Mutating an antibody Fv against Coxiella ribosome hibernation promoting factor

The target was ribosome hibernation promoting factor from Coxiella: MHIQMTGQGVDISPALRELTEKKLHRIQPCRDEISNIHIIFHINKLKKIVDANVKLPGSTINAQAESDDMYKTVDLLMHKLETQLSKYKAKKGDHR

The starting Fv, numbered sequentially along each chain, was: VH: QITLKESGPTLVKPTQTLTLTCTFSGFSLSTPGVGLSWIRQPPGKALEWLASINYNDDKDYNPSLKSRLTVTKDTSKNQVVLTMTNMDPVDTATYYCARLYMMAPGYWGQGTLVTVSS VL: DIQMTQSPSSLSTSVGDRVTITCRASQDISIMLAWYQQKPGKAPKLLIYDASSLHSGVASRFSGSGSGTDFTFTISSLQPEDVATYFCQQVEDPPYTFGQGTKLEIK

Predicted starting complex, target first:
Amino acid sequence: MHIQMTGQGVDISPALRELTEKKLHRIQPCRDEISNIHIIFHINKLKKIVDANVKLPGSTINAQAESDDMYKTVDLLMHKLETQLSKYKAKKGDHR
Amino acid sequence: QITLKESGPTLVKPTQTLTLTCTFSGFSLSTPGVGLSWIRQPPGKALEWLASINYNDDKDYNPSLKSRLTVTKDTSKNQVVLTMTNMDPVDTATYYCARLYMMAPGYWGQGTLVTVSS
Amino acid sequence: DIQMTQSPSSLSTSVGDRVTITCRASQDISIMLAWYQQKPGKAPKLLIYDASSLHSGVASRFSGSGSGTDFTFTISSLQPEDVATYFCQQVEDPPYTFGQGTKLEIK
């Protein structure tokens, strides 16, 4: 799994980077199937926004989350990614 | 500030190929995280998602129409092009392009009505 | 494909009334639901995303709730300018399907 992080108009602190990498490495379903993850951090006024693009065999998953706190936004994003990955796994397992 | 406008033919004959261009301003498709979708609406009917294209050139198509659709972008011109082959009278609809926000079409063009008739 | 069933199909009520529209997904979509307003001859306008979050510039009388499969859109006090058709859309899993719409009229 290759992880790329981009700050769009914001600096990514070492603490935020470490936390995000730690949570991504703990992502359940299909973790070994992910080839690349691109995480983009940005702020729009008071909103802390995180985007994810996840590359899988034959598929790409996109997710976005926002809140008033960047660390909370990362948690929300991870939840959205896990839900999407669970649906991907279910479709792959139910391919009849 | 964000604006989108659809352009192309308004009348197409059955079997012909439709080409629509979305010209936009106030954002760039080279900006990480940015995406754009094509959506259509037959008169008096529900909206139907057609295709999406993202900043990294990832494309996604409605599976029921995938064999007929192609979406491409020209980031230097702030344009996205939709091509739809083998048009049929049931494809008569208003076609929209929209910039995505939190995965949803958040900023829409005014739409262009395309009529498919002989 | 995830089907979105919207209820009611049309609604006629009075200025100042509370309006409730429901949307049901055929599969769990978590909170990945949006609500739109569309006036005749106009493009849809995004009102609510992530089931309950107001899009920028949207009046506070609009609200949304729900998760999983059952979602509710509410106008707390109907205004004359709220005459429109309202749509839900799931953005969890492609194809990103829309509800059939609810036509809202004033008596």
């Amino acid at each position: 799994m290759h992880i790329q992080m981009t700050g769009q108009g914001v600096d990514i602190s070492p603490a935020l980077r470490e936390l995000t990498e730690k949570k991504l490495h703990r992502i359940q379903p299909c973790r070994d199937e992910i080839s690349n993850i691109h995480i983009i951090f940005h702020i729009n006024k008071l909103k802390k926004i995180v985007d994810a693009n996840v590359k899988l065999p034959g598929s790409t998953i996109n997710a976005q989350a926002e809140s008033d706190d960047m660390y909370k936004t990362v948690d929300l994003l991870m939840h959205k990614l896990e839900t999407q990955l669970s649906k991907y796994k279910a479709k792959k397992g139910d391919h009849r | 500030q964000i604006t989108l406008k659809e352009s192309g033919p308004t009348l197409v004959k059955p079997t012909q190929t439709l080409t629509l261009t979305c010209t936009f301003s106030g954002f760039s498709l080279s900006t990480p995280g940015v995406g754009l979708s094509w959506i259509r609406q037959p008169p008096g009917k529900a909206l139907e998602w057609l295709a999406s294209i993202n900043y990294n050139d990832d494309k996604d198509y409605n599976p029921s129409l995938k064999s007929r659709l192609t979406v491409t972008k020209d980031t230097s011109k702030n344009q996205v092009v939709l091509t739809m082959t083998n048009m049929d009278p049931v494809d008569t609809a208003t076609y929209y392009c929209a910039r995505l926000y939190m995965m949803a079409p958040g900023y829409w063009g005014q739409g262009t009505l395309v009529t498919v008739s002989s | 494909d995830i089907q979105m069933t919207q209820s009611p199909s049309s609604l006629s009520t009075s200025v100042g009334d509370r309006v409730t529209i429901t949307c049901r997904a055929s599969q769990d979509i978590s909170i990945m639901l949006a609500w739109y307003q569309q006036k005749p001859g106009k493009a849809p306008k995004l009102l609510i995303y992530d089931a309950s979050s107001l899009h920028s510039g949207v009046a506070s009388r609009f609200s949304g709730s729900g998760s999983g499969t059952d979602f509710t859109f509410t106008i707390s006090s109907l205004q004359p300018e709220d005459v429109a058709t309202y749509f839900c859309q799931q953005v969890e899993d492609p194809p990103y399907t829309f509800g059939q719409g609810t036509k809202l009229e004033i008596k």

None of these antibodies was made or assayed, so every structure and binding effect is a prediction.

The first design carried VH N56L, in CDR-H2, and predicted affinity rose. Asn56 had hydrogen-bonded to target Asn53, whereas leucine packed against it. VH Pro32 also gained contact with target Gln8, while VH Tyr55 lost its hydrogen bond to target His38 and VH Met102 lost contact with target Ile49. These mixed changes did not single out a cause. The design became the parent sequence.

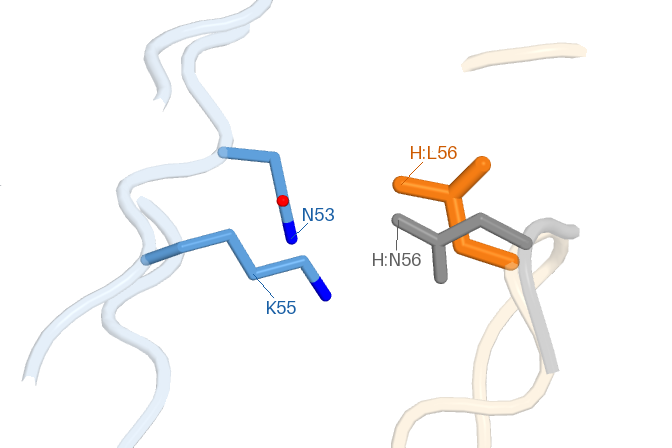
VH N56L is shown with the old side chain in gray, the new one in orange, and target Asn53 and Lys55 in blue. Throughout, dashed lines are the polar contacts of just the one model drawn; the text follows the consensus of the predictions, so the two can differ.

With VH Y55V, next door in CDR-H2, predicted affinity fell sharply. Tyr55 had rested against Ile40 on a target strand, and with valine the complex could not be modelled reliably. A short, branched side chain probably could not replace the broad ring. The parent sequence was kept.

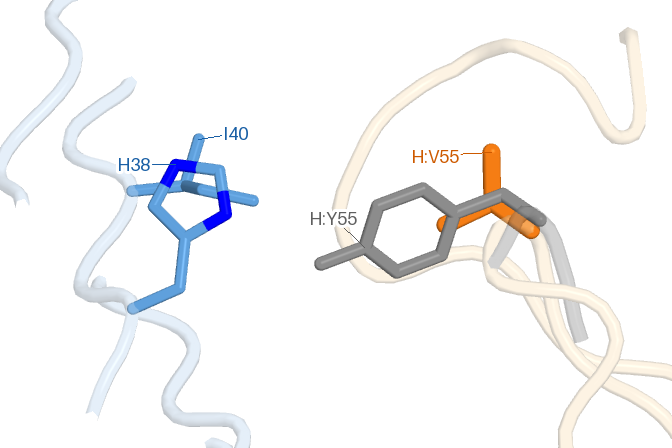
VH Y55V is shown with target His38 and Ile40.

VH M102T, in CDR-H3, caused a large fall in predicted affinity. Met102 had lain along target Gln64, Ala65 and Glu66, with a backbone hydrogen bond to Gln64. Threonine gave no dependable binding geometry, perhaps because it was too short and polar to cover that strand.

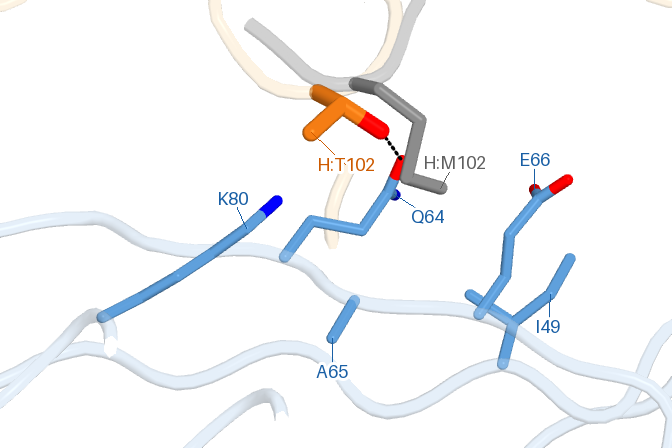
VH M102T appears with target Ile49, Gln64, Ala65, Glu66 and Lys80.

At the same position, VH M102Y also lowered predicted affinity greatly, and the antibody's placement was again uncertain. Since both a smaller and a bulkier residue fared badly, the fit along target Gln64 to Glu66 may have depended on methionine's slender, flexible shape. Met102 stayed.

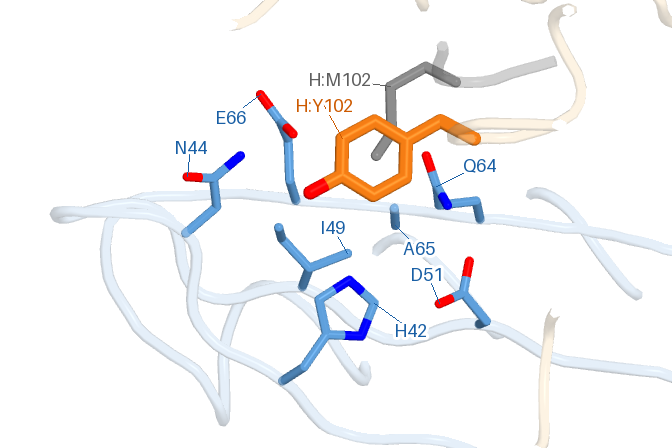
VH M102Y appears among target residues including Ile49, Gln64, Ala65 and Glu66.

The next design carried VH Y55L, and predicted affinity fell steeply. No trustworthy arrangement emerged to show whether leucine could take over the contact with target Ile40. Together with the valine result, this suggested that hydrophobicity alone was insufficient and that tyrosine's ring or hydroxyl mattered.

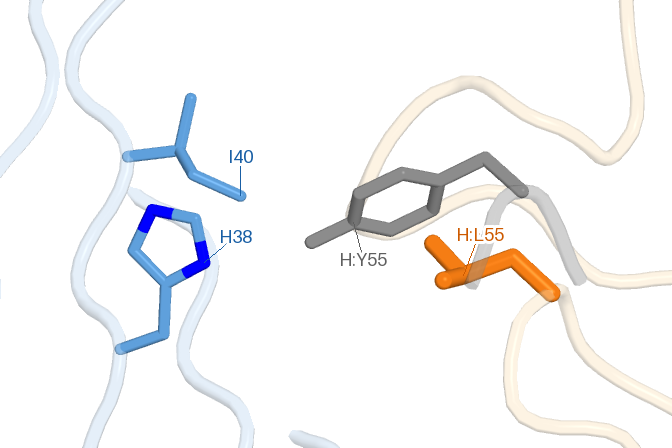
VH Y55L is drawn beside target His38 and Ile40.

VL S30Q, in CDR-L1, sent predicted affinity far below that of the parent sequence. Ser30 had only grazed His79 and Thr83 on a target helix, while glutamine hydrogen-bonded to Thr83 and packed against it. The contacts did not explain the loss, a reminder that added interactions need not improve a design.

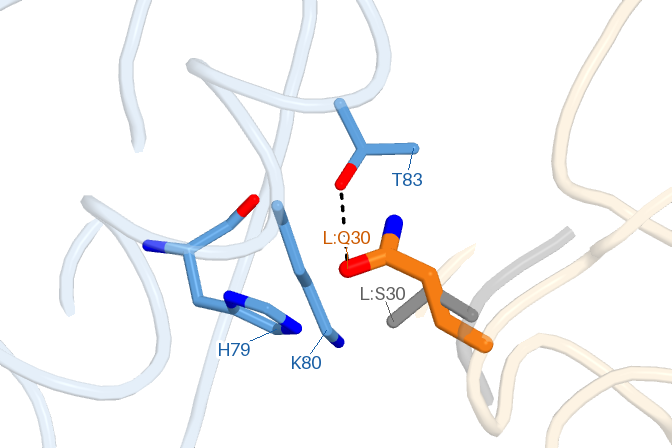
VL S30Q is shown with target His79, Lys80 and Thr83.

With the framework mutation VL Y49R, predicted affinity dropped heavily. Tyr49 had hydrogen-bonded to target Lys47 and Glu66 and leaned on Glu66. Arginine could in principle pair with that glutamate, but no convincing complex resulted. Repulsion from target Lys47 was one possible reason.

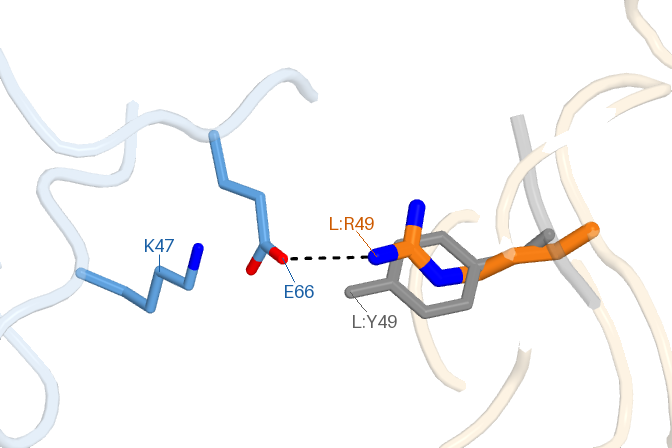
VL Y49R is shown with target Lys47 and Glu66.

VL S30D left predicted affinity about the same. Aspartate replaced serine's glancing contacts with a hydrogen bond to target His79, but VL Ile31 lost its packing on target Lys80 and VL Tyr49 its bond to target Lys47. Gain and losses may have cancelled, and Ser30 was retained.

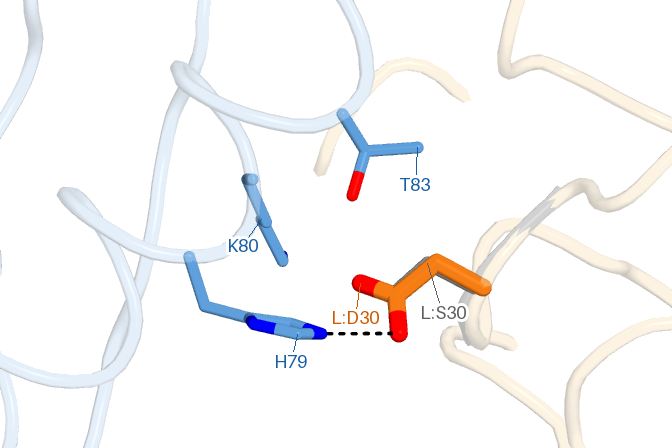
VL S30D appears with target His79, Lys80 and Thr83.

In CDR-L3, VL P94W brought a steep fall in predicted affinity. Pro94 had only brushed target Lys91, yet with tryptophan the binding mode was unresolved. Proline restricts the backbone and may have held the loop in shape, or there may have been no room for the large indole.

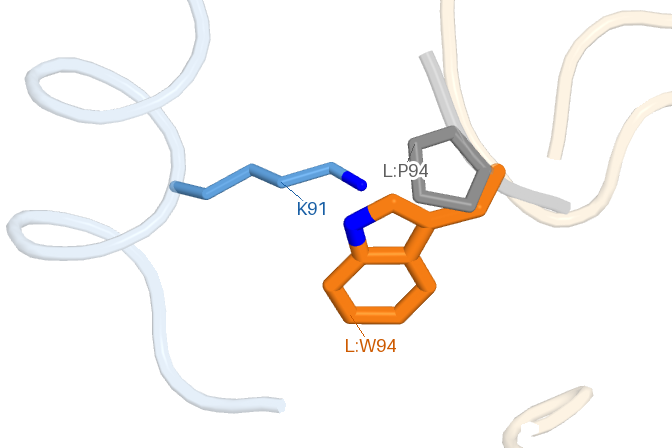
VL P94W is drawn beside target Lys91.

In the same loop, VL E92L raised predicted affinity. Glu92 had packed against target Lys87 without forming a salt bridge. Leucine settled against target Thr83 and Gln84, and VL Met32 also reached Gln84, although the contacts of VL Ile31 with target Lys80 and VL Tyr49 with target Lys47 disappeared. Polar residues have carbon surfaces too, and a nonpolar side chain plausibly covered this part of the helix better. Leu92 joined VH Leu56 in the parent sequence.

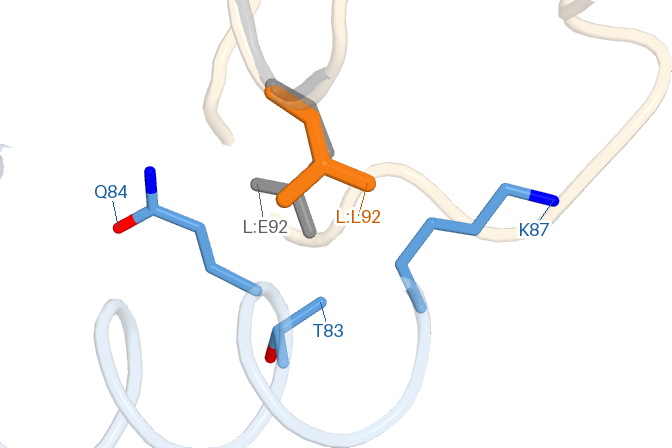
VL E92L is shown with target Thr83, Gln84 and Lys87.

After VL Y49I, predicted affinity hardly moved. Isoleucine gave up tyrosine's hydrogen bond and most of its packing with target Glu66, and VL Pro94 lost a backbone hydrogen bond to target Lys91. Tyrosine's contacts thus seemed dispensable, suggesting that the earlier penalty came from arginine itself. The mutation was not kept.

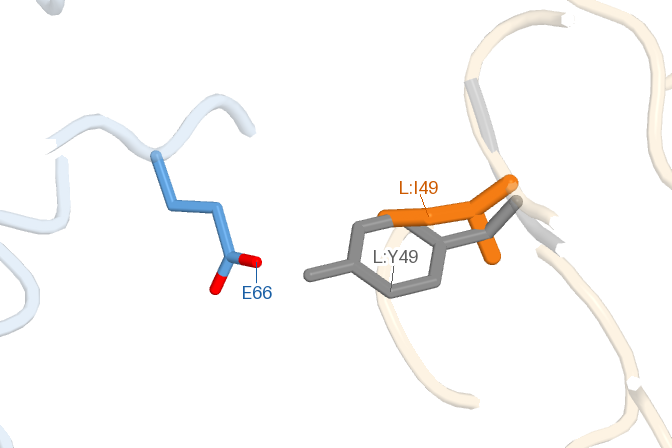
VL Y49I appears beside target Glu66.

The next design introduced VH G35I, in CDR-H1, and predicted affinity rose. Glycine had made no lasting contact, whereas isoleucine packed against Asn62 on a target strand. VH Tyr55 also regained its hydrogen bond to target His38 and packed against it. The added side chain probably filled empty space and may have steadied the neighbouring loop. This design became the parent sequence.

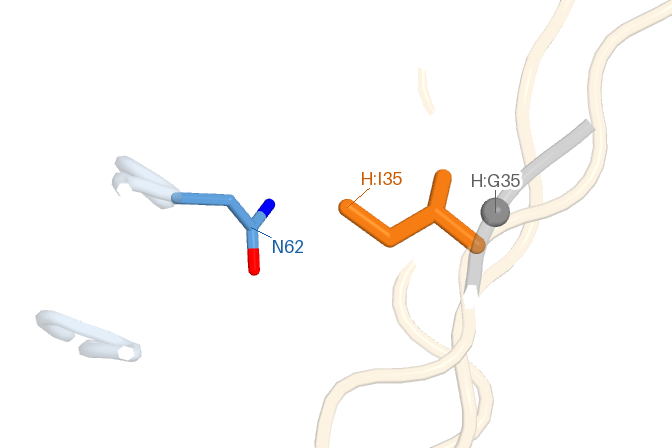
VH G35I is shown with target Asn62.

VL Q27W, in CDR-L1, made little difference to predicted affinity. Glutamine's hydrogen bond to target Lys87 gave way to tryptophan packing on Lys87 and Ala90. Contacts also appeared from VH Tyr101, VL Ile2 and VL Ser30 to target Glu66, Lys87 and His79, respectively. The extra contact brought no evident benefit, and Gln27 remained.

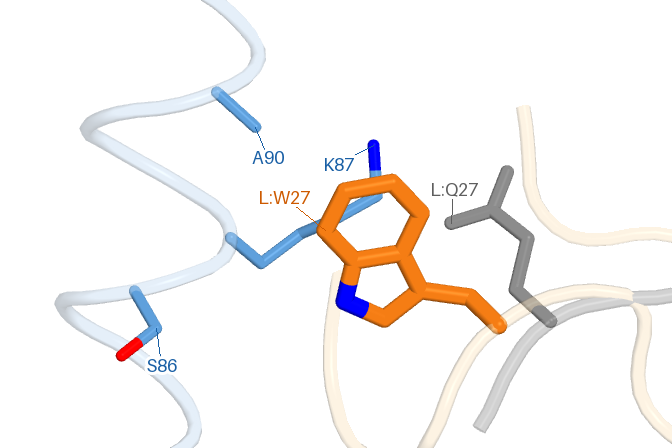
VL Q27W is drawn with target Ser86, Lys87 and Ala90.

VH L56N reversed the first mutation, and predicted affinity held roughly steady. Asparagine again hydrogen-bonded to target Asn53 in place of leucine's packing. VH Tyr55 now packed on Asn53 and VH Pro32 on target Gln8, while VH Tyr101 lost its bond to target Lys47. Leucine's earlier advantage apparently depended on the surrounding sequence, though it stayed in the parent sequence.

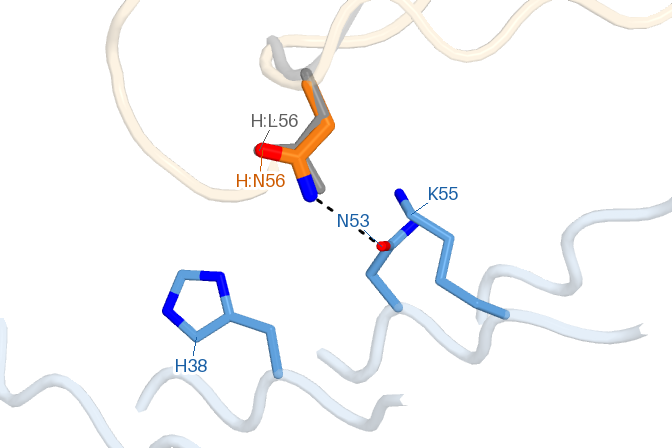
VH L56N appears with target His38, Asn53 and Lys55.

With VL M32N, in CDR-L1, predicted affinity was essentially unchanged. Methionine had packed against target Gln84, whereas the shorter asparagine merely skimmed target Lys80. That packing seemingly contributed little, perhaps because VL Leu92 also covered Gln84. Met32 was retained.

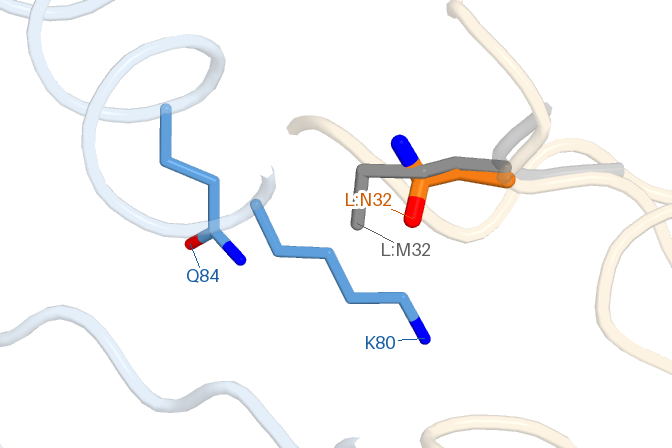
VL M32N is shown with target Lys80 and Gln84.

VL D50L, in CDR-L2, lowered predicted affinity sharply. Asp50 had formed a salt bridge with target Lys80, which leucine scarcely reached. VL Met32 also lost contact with target Gln84, and VL Tyr49 replaced VH Tyr101 in bonding to target Lys47. Leaving Lys80 without its charged partner was the likeliest cause.

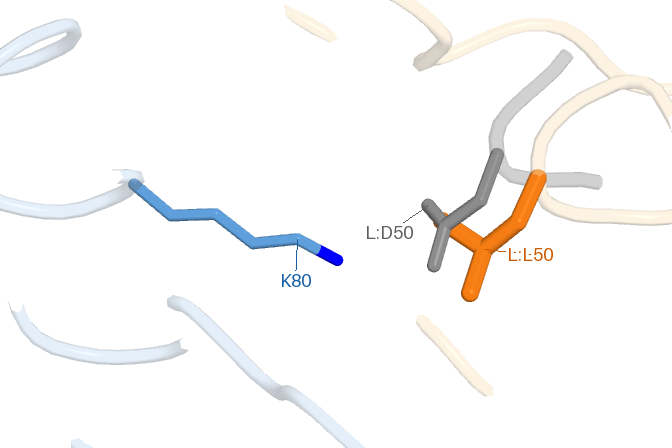
VL D50L is drawn beside target Lys80.

VL D93Q, in CDR-L3, kept predicted affinity near that of the parent sequence. Asp93 had formed a salt bridge with target Lys91, while glutamine made only faint contact with Lys87 and Lys91. This charge pair appeared to matter less than that at target Lys80, possibly because it was more exposed to water. Asp93 stayed.

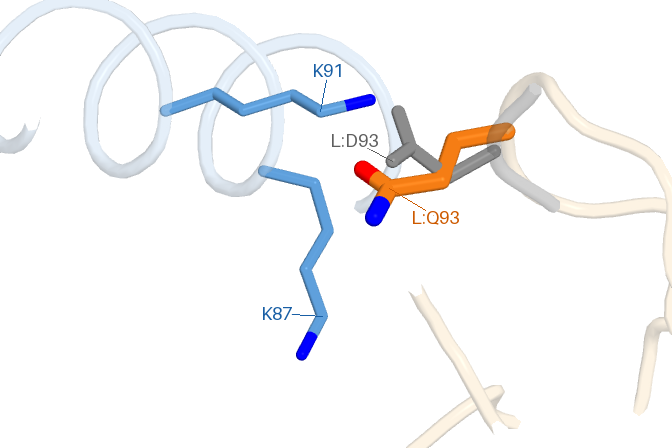
VL D93Q appears with target Lys87 and Lys91.

The best design combined VH G35I, VH N56L and VL E92L, with a confidently modelled interface and predicted affinity far above that of the starting Fv. Its sequence was: VH: QITLKESGPTLVKPTQTLTLTCTFSGFSLSTPGVILSWIRQPPGKALEWLASINYLDDKDYNPSLKSRLTVTKDTSKNQVVLTMTNMDPVDTATYYCARLYMMAPGYWGQGTLVTVSS VL: DIQMTQSPSSLSTSVGDRVTITCRASQDISIMLAWYQQKPGKAPKLLIYDASSLHSGVASRFSGSGSGTDFTFTISSLQPEDVATYFCQQVLDPPYTFGQGTKLEIK

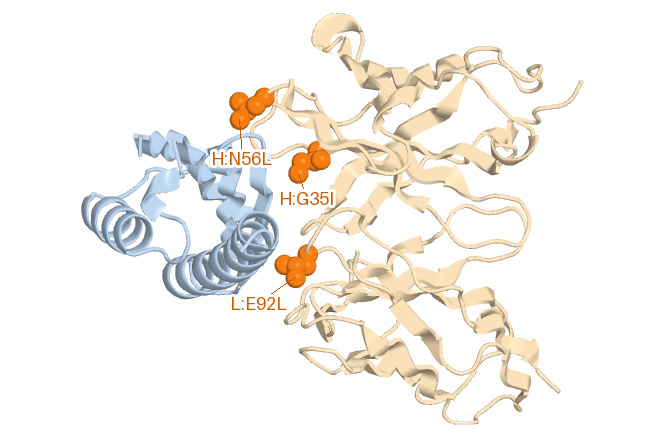
The whole final complex is shown with the target in pale blue, the antibody in pale orange and the side chains that differ from the start as orange spheres.

The predictions favored a binder that covered the target's strands mainly with VH and its helix with VL. On the strands, they favored tyrosine at VH 55 against target His38 and Ile40, flexible methionine at VH 102 along target Gln64 to Glu66, and isoleucine over glycine at VH 35 against target Asn62. On the helix, they favored an acidic side chain at VL 50 for target Lys80 and nonpolar leucine at VL 92 against target Thr83, Gln84 and Lys87.

VH 56 ultimately accepted leucine or asparagine, and VL 27, 32 and 93 each tolerated the replacement tried. The predictions disfavored valine or leucine at VH 55, threonine or tyrosine at VH 102, leucine at VL 50 and tryptophan at VL 94. They also disfavored arginine at VL 49 and glutamine at VL 30, although those positions tolerated isoleucine and aspartate, respectively.